# Designing an antibody Fv against SdhE

Target, the FAD assembly factor SdhE from Candidatus Endolissoclinum faulkneri: MTKALEARKKQLRYRSTHTGSKDTELILGQFANKHLESLGESDLDKYEHLLNIEHNLLYRLITNKKIPDKELDTSVLQMLRMLTLNCIK

Starting Fv: VH: EVQLVESGGGLVQPGRSLTLSCGASGFTVSDDSMHWVRQAPGKGLEWVSGIRGDGGNTGYADSVKGRFIISRDNAKNSLYLHMRSLTAEDTALYYCAKTDVDDDDDDEELSYWGQGTLVTVSS VL: QSVLTQPPSVSAAPGQKVAISCSGSTSFKFLYMFSWYQQFPGTAPKLLLYDNNKRPSGIPDRFSGSKSGTSATLGITGLQTGDEAVYFCSTYYVEPILWLFGGGTKLTVL

Predicted starting complex, target first:
């Protein structure tokens, strides 16, 4: 694992807990703790893209309230939704 | 005005099948979701099934999975519920309900309801 | 079994206020986005509140909603005899499609 990849993962971990909303930070923080270190670069790109979208949209996508557009319908989004779905049951 | 009119209810014997219809008017279908919600006499609301405008995304309550099939025909503005293997526990007033596609807040609230069609499953 | 738990009934006098509770059973408070429906005897349900606290056009501001943790509250002030109805809380999920309703709360205005 390169120094650049480690620095990227540290940056994304920080962003996961500093999104500006406590509810989204709880979900994203759990995801980062469980999955972030094992993501390949393609999945890191998908995750970073999700962190860049508008907050209300991100919240609705990860809490299963809105169907994602095609470009947001990724394996990373499904992993985030599995964390939330397991808590409903 | 948006209007939903259910039909096809009636008295049926246990084990038989029945198809409910809901005719919709007053809107252009495509992006809404449509649902069946039932209410047994003197009881609360129970969501039965839902389908999205593209027809490919469906959901069913556990109590009806494998027995009921939801479908829609967007050209006819119609929603259907094919019910098989009916039991007395399926006796209810069946409502057709629909989300509001003109709402920009993207919530999936059930804004429009029909009057219901009564299904009685009895010997 | 309902995931959303409501008291079976509440009552208050005309002009008073009432709160109707709705409790979810999950540990994650942000998984719920609540709607409320009003049903008079012999009629279809009517959307009363959505997105926890938003009112559709035509619903007066004496109806209010709030969410705290995994619970929602419908507040009604200035009670009128015409408010006697059953009130259902609800939440939804889009993938797979799933709607959940509370058992309903019958409001009596004495």
């Amino acid at each position: 694992m390169t120094k650049a990849l480690e620095a990227r993962k540290k940056q994304l971990r920080y962003r996961s807990t500093h999104t500006g909303s406590k509810d989204t930070e709880l979900i994203l923080g759990q995801f980062a703790n469980k999955h972030l270190e094992s993501l390949g670069e393609s999945d890191l790109d998908k995750y970073e893209h999700l962190l860049n979208i508008e907050h209300n949209l991100l919240y609705r996508l990860i809490t299963n309230k809105k169907i994602p557009d095609k470009e947001l319908d990724t394996s990373v989004l499904q992993m985030l939704r599995m964390l939330t779905l397991n808590c409903i049951k | 005005e948006v209007q939903l009119v259910e039909s096809g209810g009636g008295l049926v014997q246990p084990g038989r099948s029945l198809t409910l219809s809901c005719g919709a008017s007053g809107f252009t279908v495509s992006d809404d979701s449509m649902h069946w919600v039932r209410q047994a006499p003197g009881k609360g609301l129970e969501w039965v099934s839902g389908i999205r405008g593209d027809g490919g995304n469906t959901g069913y309550a556990d109590s009806v999975k494998g027995r009921f099939i939801i479908s829609r025909d967007n050209a006819k503005n119609s929603l259907y519920l094919h019910m098989r293997s009916l039991t007395a526990e399926d006796t209810a007033l069946y409502y057709c309900a629909k989300t509001d596609v003109d709402d920009d807040d993207d919530d999936e609230e059930l804004s429009y309801w029909g009057q219901g069609t009564l299904v009685t499953v009895s010997s | 079994q309902s995931v959303l738990t409501q008291p079976p009934s509440v009552s208050a006098a005309p002009g008073q206020k009432v709160a109707i509770s709705c409790s979810g059973s999950t540990s994650f408070k942000f998984l719920y986005m609540f709607s409320w429906y009003q049903q008079f005897p012999g009629t279809a349900p009517k959307l009363l509140l959505y997105d926890n606290n938003k009112r559709p056009s035509g619903i007066p501001d004496r109806f209010s909603g709030s969410k705290s943790g995994t619970s929602a509250t419908l507040g009604i002030t200035g009670l009128q005899t015409g408010d006697e109805a059953v009130y259902f809380c609800s939440t939804y999920y889009v993938e797979p499609i799933l709607w959940l309703f509370g058992g309903g709360t019958k409001l009596t205005v004495l």

The site is a basic target loop, N64 to P68, and the neighboring helices, which offer nonpolar side chains such as L26 and I27 and charged ones such as D23, R60 and R81. At the start, the light chain makes most of the contacts, through CDR-L1 and CDR-L3.

All structures and binding outcomes here come from computation, not experiment. Each round tests one replacement against the baseline, the best design so far. Binder residues are marked heavy or light and numbered sequentially along each chain, with no antibody numbering scheme; unmarked residues belong to the target.

## Round 1: light Y93→F

Light Y93→F, in CDR-L3, ranks about level with the baseline and is not kept. The tyrosine rests against target N64. Phenylalanine, the same ring without the hydroxyl, holds that contact and adds I88. Elsewhere, light Y92 loses a hydrogen bond to the K65 backbone and heavy D106 fits less closely against K66, so gains and losses may cancel.

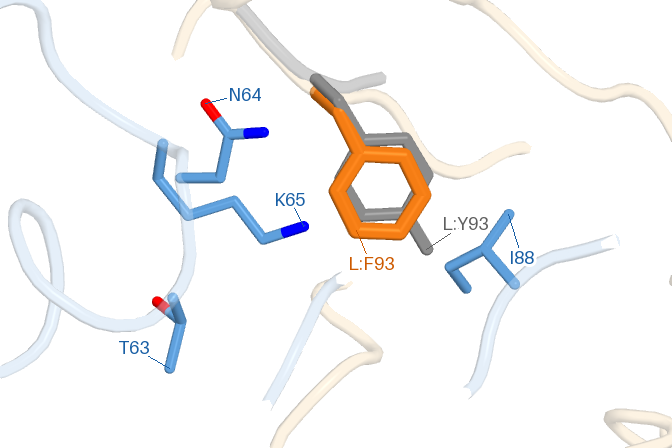
Light Y93→F beside target T63, N64, K65 and I88, with the old side chain in gray, the new one in orange and target residues in blue. Throughout, dashed lines are the polar contacts of just the one model drawn; the discussion ignores those that don't recur across predictions.

## Round 2: light Y92→E

With light Y92→E, also in CDR-L3, the design scores far below the baseline. The tyrosine lies against target K65 and hydrogen-bonds with it. The glutamate variant yields no reliable model of the complex, so its contacts are unknown. An acid might seem a natural partner for lysine, but charge apparently cannot substitute for the large ring.

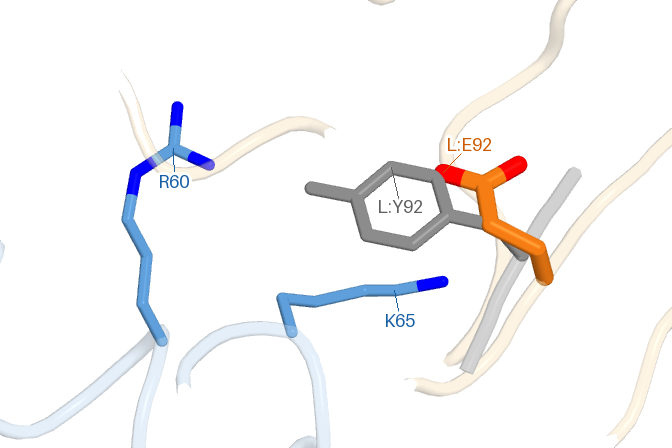
Light Y92→E with target R60 and K65.

## Round 3: light Y92→H

Light Y92→H is predicted to bind worse. Histidine only grazes target N64 and K65, and the tyrosine's hydrogen bonds disappear. Light L31 also loses its backbone bond to K65, while the salt bridge to K66 passes from heavy D106 to heavy D107. Together with the glutamate result, this suggests that tyrosine's size and hydrogen bonding help hold the target loop, and light Y92 stays.

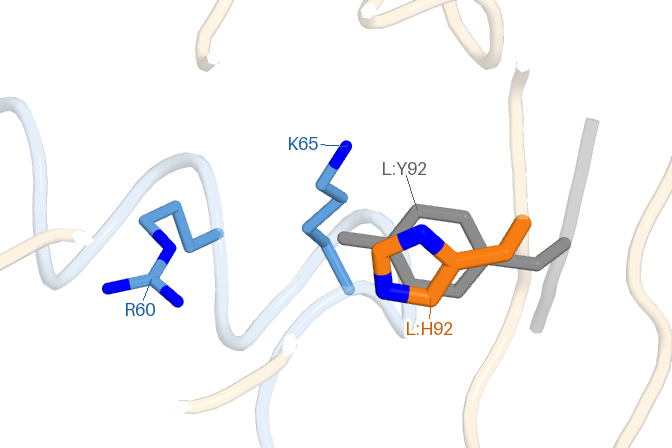
Light Y92→H near target R60 and K65.

## Round 4: light M33→D

The modelled interaction gets weaker with light M33→D in CDR-L1. Methionine lies against target R60 and K65, whose long side chains offer nonpolar surface as well as charge. Aspartate gives no dependable placement of the Fv. It is probably too short and polar to fill methionine's role, despite the positive charges nearby.

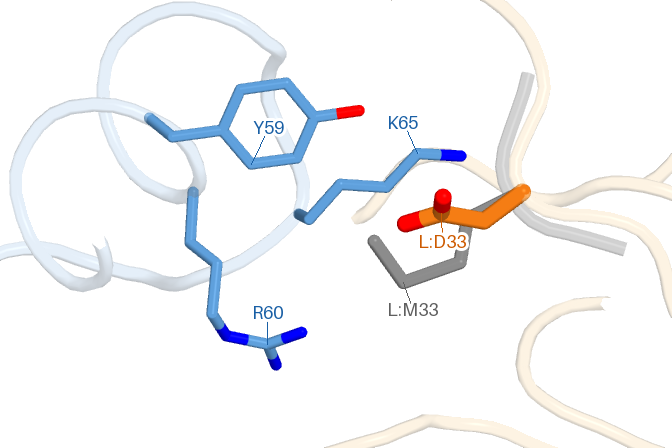
Light M33→D with target Y59, R60 and K65.

## Round 5: light K29→I

Light K29→I, in CDR-L1, ranks better and becomes the baseline. The lysine only brushes target D23, whereas isoleucine settles against C87. The surroundings shift too: light Y32 meets D23, light M33 reaches Y59, and framework residue light K67 forms a salt bridge with D23. Light F30 leaves D23, light L31 loses its backbone bond to K65, and heavy D106 eases away from K66. The benefit may come from both the nonpolar side chain and this reseating.

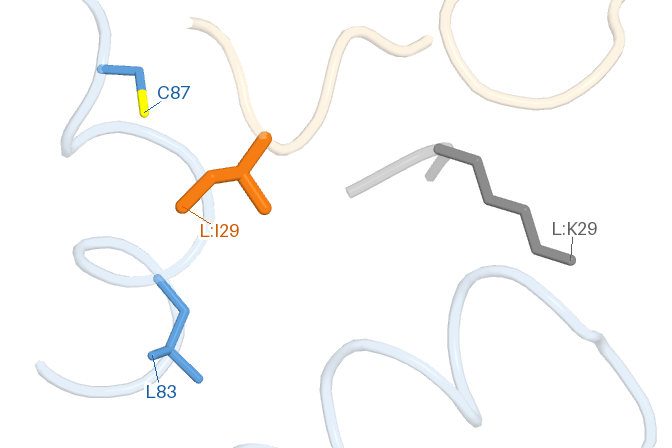
Light K29→I near target L83 and C87, with the old binder laid onto the new pose.

## Round 6: light M33→V

Light M33→V is predicted to diminish binding. In the current baseline, methionine spans target Y59 and K65, but valine reaches only K65. Light T91 also loses a hydrogen bond to K65, and light Y93 loses touch with I88, although heavy D106 regains close contact with K66. Aspartate and valine are both shorter than methionine, which suggests that reach matters here.

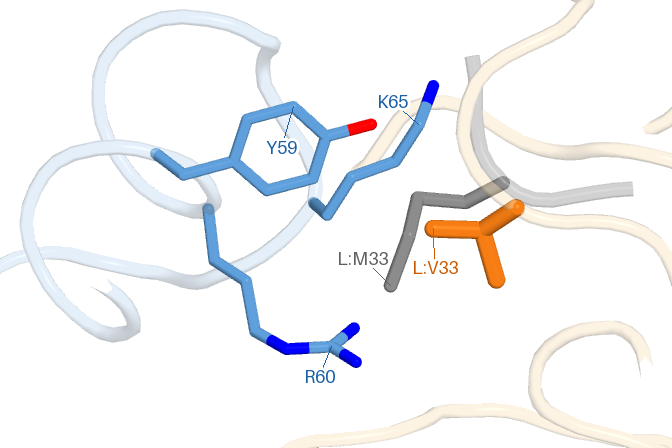
Light M33→V beside target Y59, R60 and K65.

## Round 7: light V94→S

The design ranks far worse after light V94→S in CDR-L3. Valine nestles along the target loop from N64 to I67, with its backbone hydrogen-bonded to that of N64. With serine, the complex cannot be modelled with confidence. The likely cost is the loss of a branched, nonpolar surface fitted to the loop.

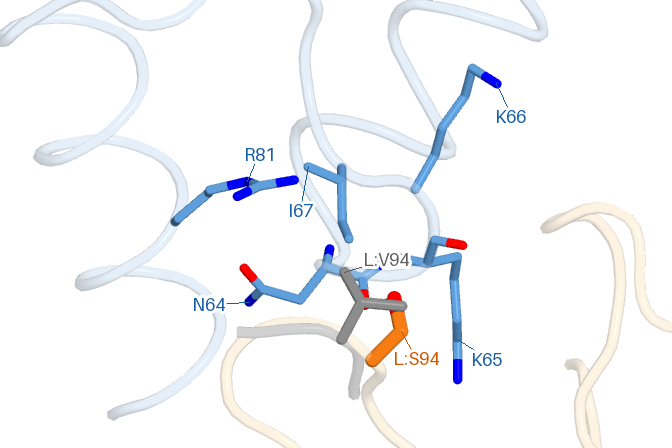
Light V94→S with target N64 to I67 and R81.

## Round 8: light V94→Q

Light V94→Q scores below the baseline. Glutamine preserves valine's contacts from target N64 to I67 and the bonds to N64, and it adds a hydrogen bond to the K65 backbone. The contacts alone do not explain the drop. A flexible, polar side chain may pay more to shed water and hold still than the extra bond returns.

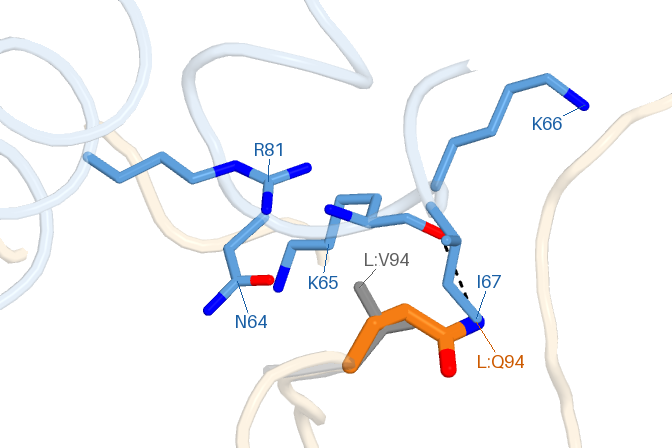
Light V94→Q alongside target N64 to I67 and R81.

## Round 9: light V94→R

Light V94→R is predicted to bind far worse, and no trustworthy pose emerges. Arginine puts a long, positive side chain where valine sits beside target K65 and K66. Bulk and repulsion could both contribute, but the results with uncharged serine and glutamine point to a broader preference for a compact, nonpolar residue.

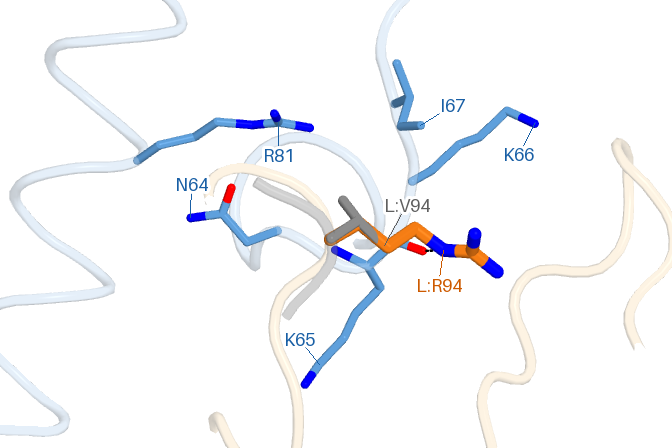
Light V94→R with target N64 to I67 and R81.

## Round 10: light F28→Y

Adding a hydroxyl through light F28→Y, in CDR-L1, makes the modelled interaction weaker. Both rings touch target C87, so the differences lie elsewhere. Light F30 regains D23, and light L31 recovers its bond to K65 and touches T84. Meanwhile, light Y32 leaves D23 and light T91 loses its bond to K65. This mixed exchange offers no clear cause, and phenylalanine stays.

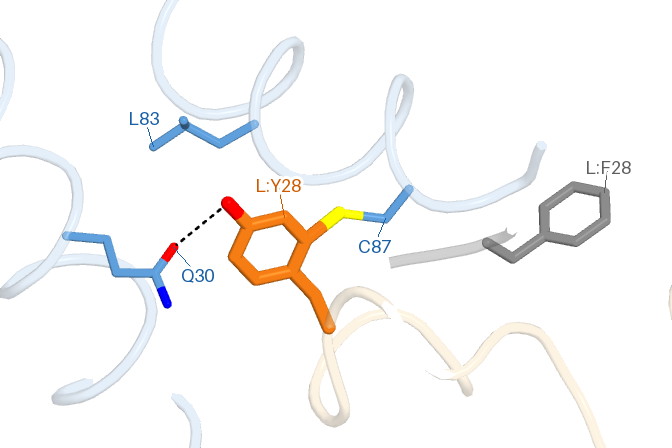
Light F28→Y near target Q30, L83 and C87, with the old binder laid onto the new pose.

## Round 11: light Y32→G

Light Y32→G, in CDR-L1, is predicted to boost binding and is carried forward. The tyrosine touches target D23, I27, Y59 and T63, while glycine makes only glancing contact with Y59, T63 and K65. In exchange, light F30 reaches Q30 and light L31 restores its backbone hydrogen bond to K65. Removing the ring, or freeing the backbone, may let CDR-L1 sit more comfortably. A side chain with many contacts can still hinder its neighbors.

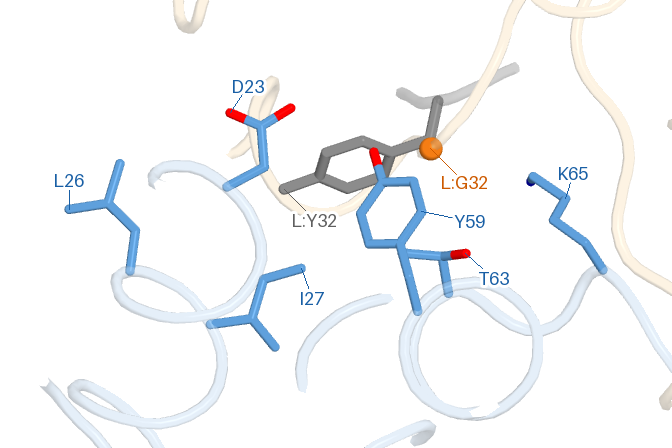
Light Y32→G with target D23, L26, I27, Y59, T63 and K65.

## Round 12: heavy D106→N

Heavy D106→N, in CDR-H3, leaves the ranking essentially unchanged and is not adopted. In this baseline, the aspartate only skims target R60, and its neutral counterpart has no lasting contact with the target. Light L98 gains contact with I88. The negative charge at this position appears to contribute little.

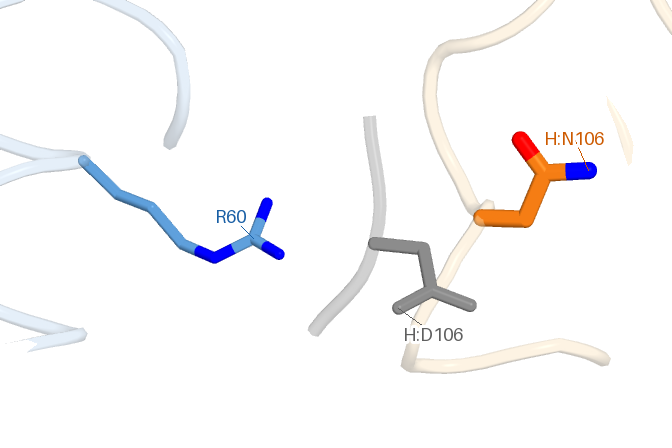
Heavy D106→N near target R60.

## Round 13: light V94→K

The design with light V94→K ranks worse. Lysine retains backbone bonding to target N64 and still lies against K65 and I67, but it loses valine's close fit with N64 and K66. A new contact between light L98 and I88 does not make up the difference. Like the earlier replacements here, this suggests that the loop prefers a compact, nonpolar partner.

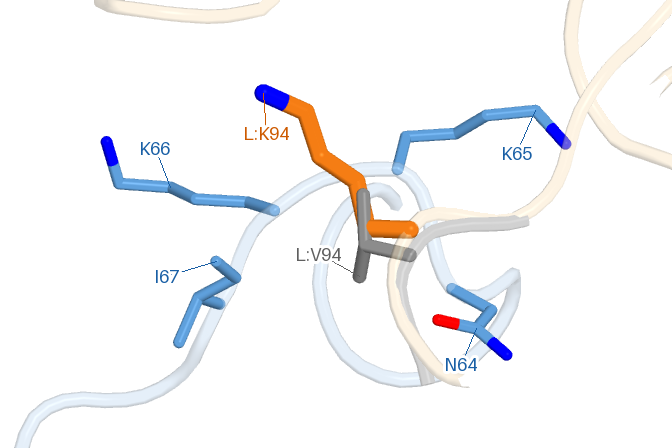
Light V94→K beside target N64, K65, K66 and I67.

## Round 14: light F30→L

Light F30→L, in CDR-L1, scores about the same, so the baseline stands. By now the phenylalanine lies against target I27, Q30, L83, T84 and C87, and leucine keeps all of these except Q30. Light S27 loses contact with C87, while heavy D106 closes on K66 and forms a salt bridge. This largely nonpolar patch seems to accept an aliphatic side chain as readily as a ring.

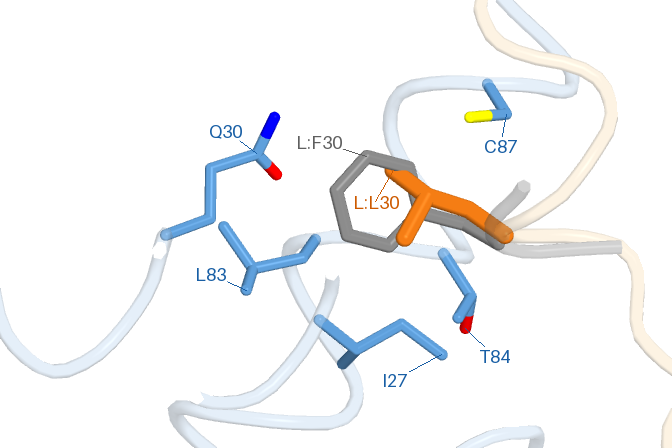
Light F30→L against target I27, Q30, L83, T84 and C87.

## Round 15: light E95→V

Predicted binding holds roughly steady with light E95→V in CDR-L3, and the replacement is not kept. Glutamate touches target I67 and forms a salt bridge with R81. Valine gives up both but rests against R81 and preserves the backbone hydrogen bond to N64. Heavy D106 gains a salt bridge with K66. The charge pair with R81 thus looks dispensable, or at least easily offset.

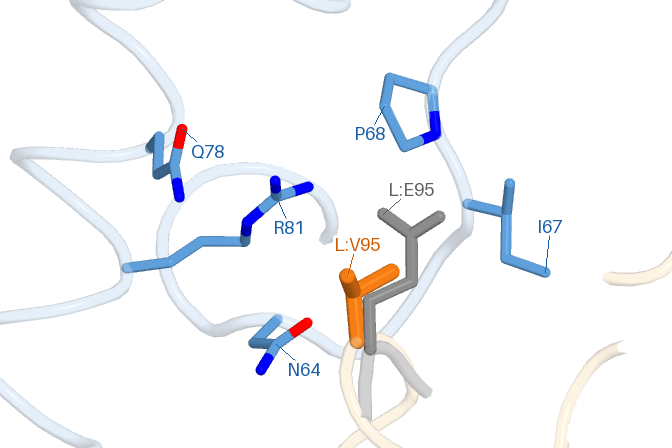
Light E95→V with target N64, I67, P68, Q78 and R81.

## Round 16: light Y93→F

Light Y93→F, tried again on a baseline that now includes light I29 and G32, ranks better and is kept. Both rings touch target N64, T84 and I88, so the contacts do not account for the gain. At the start, the tyrosine met only N64, and its hydroxyl may be less welcome now that it also lies by T84 and I88. The contrast with round 1 shows that a replacement's effect can depend on the rest of the design.

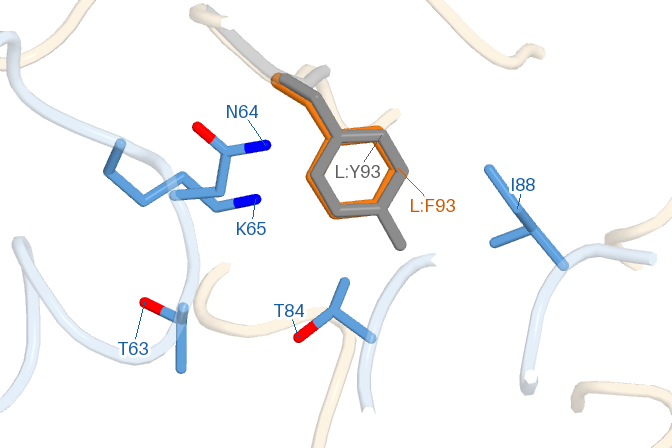
Light Y93→F beside target T63, N64, K65, T84 and I88.

## Round 17: light T26→Q

Light T26→Q, in CDR-L1, scores on a par with the baseline and is not retained. Neither threonine nor the longer glutamine makes a persistent contact with the target, which fits a position outside the working interface.

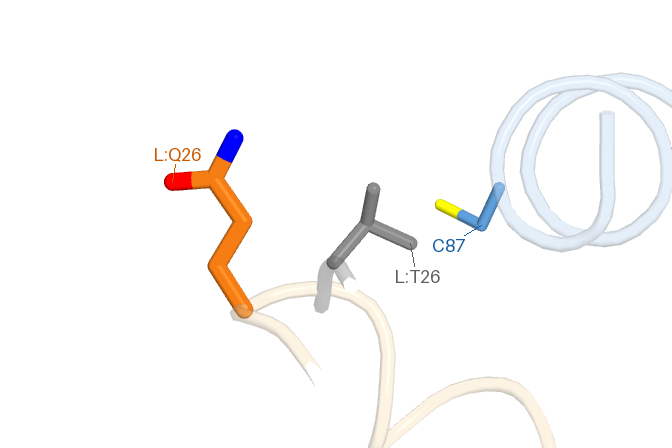
Light T26→Q with target C87.

## The resulting design

The best design overall is the one from round 16, carrying light K29→I, Y32→G and Y93→F. It ranks far better than the starting Fv, and its interface is predicted with confidence.

Final Fv: VH: EVQLVESGGGLVQPGRSLTLSCGASGFTVSDDSMHWVRQAPGKGLEWVSGIRGDGGNTGYADSVKGRFIISRDNAKNSLYLHMRSLTAEDTALYYCAKTDVDDDDDDEELSYWGQGTLVTVSS VL: QSVLTQPPSVSAAPGQKVAISCSGSTSFIFLGMFSWYQQFPGTAPKLLLYDNNKRPSGIPDRFSGSKSGTSATLGITGLQTGDEAVYFCSTYFVEPILWLFGGGTKLTVL

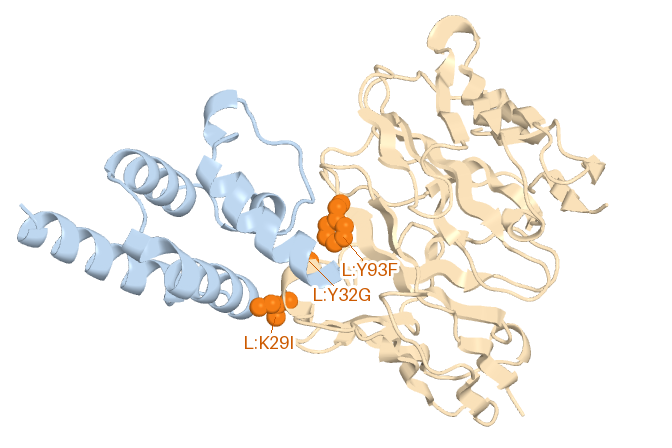
The whole final complex, with the target in pale blue, the binder in pale orange and the side chains that differ from the start as orange spheres.

## What the predictions favor for this target

The predictions favor a close fit to the target loop from N64 to I67, supported by backbone hydrogen bonds. The most sensitive positions lie here. Light 92 does best with tyrosine against K65, light 94 with a compact, nonpolar valine, and light 33 with a long methionine reaching Y59, R60 and K65.

On the neighboring helices, the models prefer nonpolar side chains. In the final complex, light I29 meets L26 and I27, light F30 covers the patch around I27, L83 and C87, and light F93 reaches T84 and I88. Leucine serves about as well at light 30. Light 28 ranks better as phenylalanine than as tyrosine, and light 32 better as glycine than as tyrosine.

Salt bridges link heavy D107 and light D51 to R60, and light K67 to D23, but these positions are untested. The charges on heavy D106 and light E95 can each be removed with little predicted effect.

The replacements to avoid, by these predictions, are polar or charged residues at light 94, shorter side chains at light 33, and glutamate or histidine at light 92. Although the site is rich in lysine and arginine, the acids tried at light 33 and 92 both rank below the larger, uncharged residues they replace.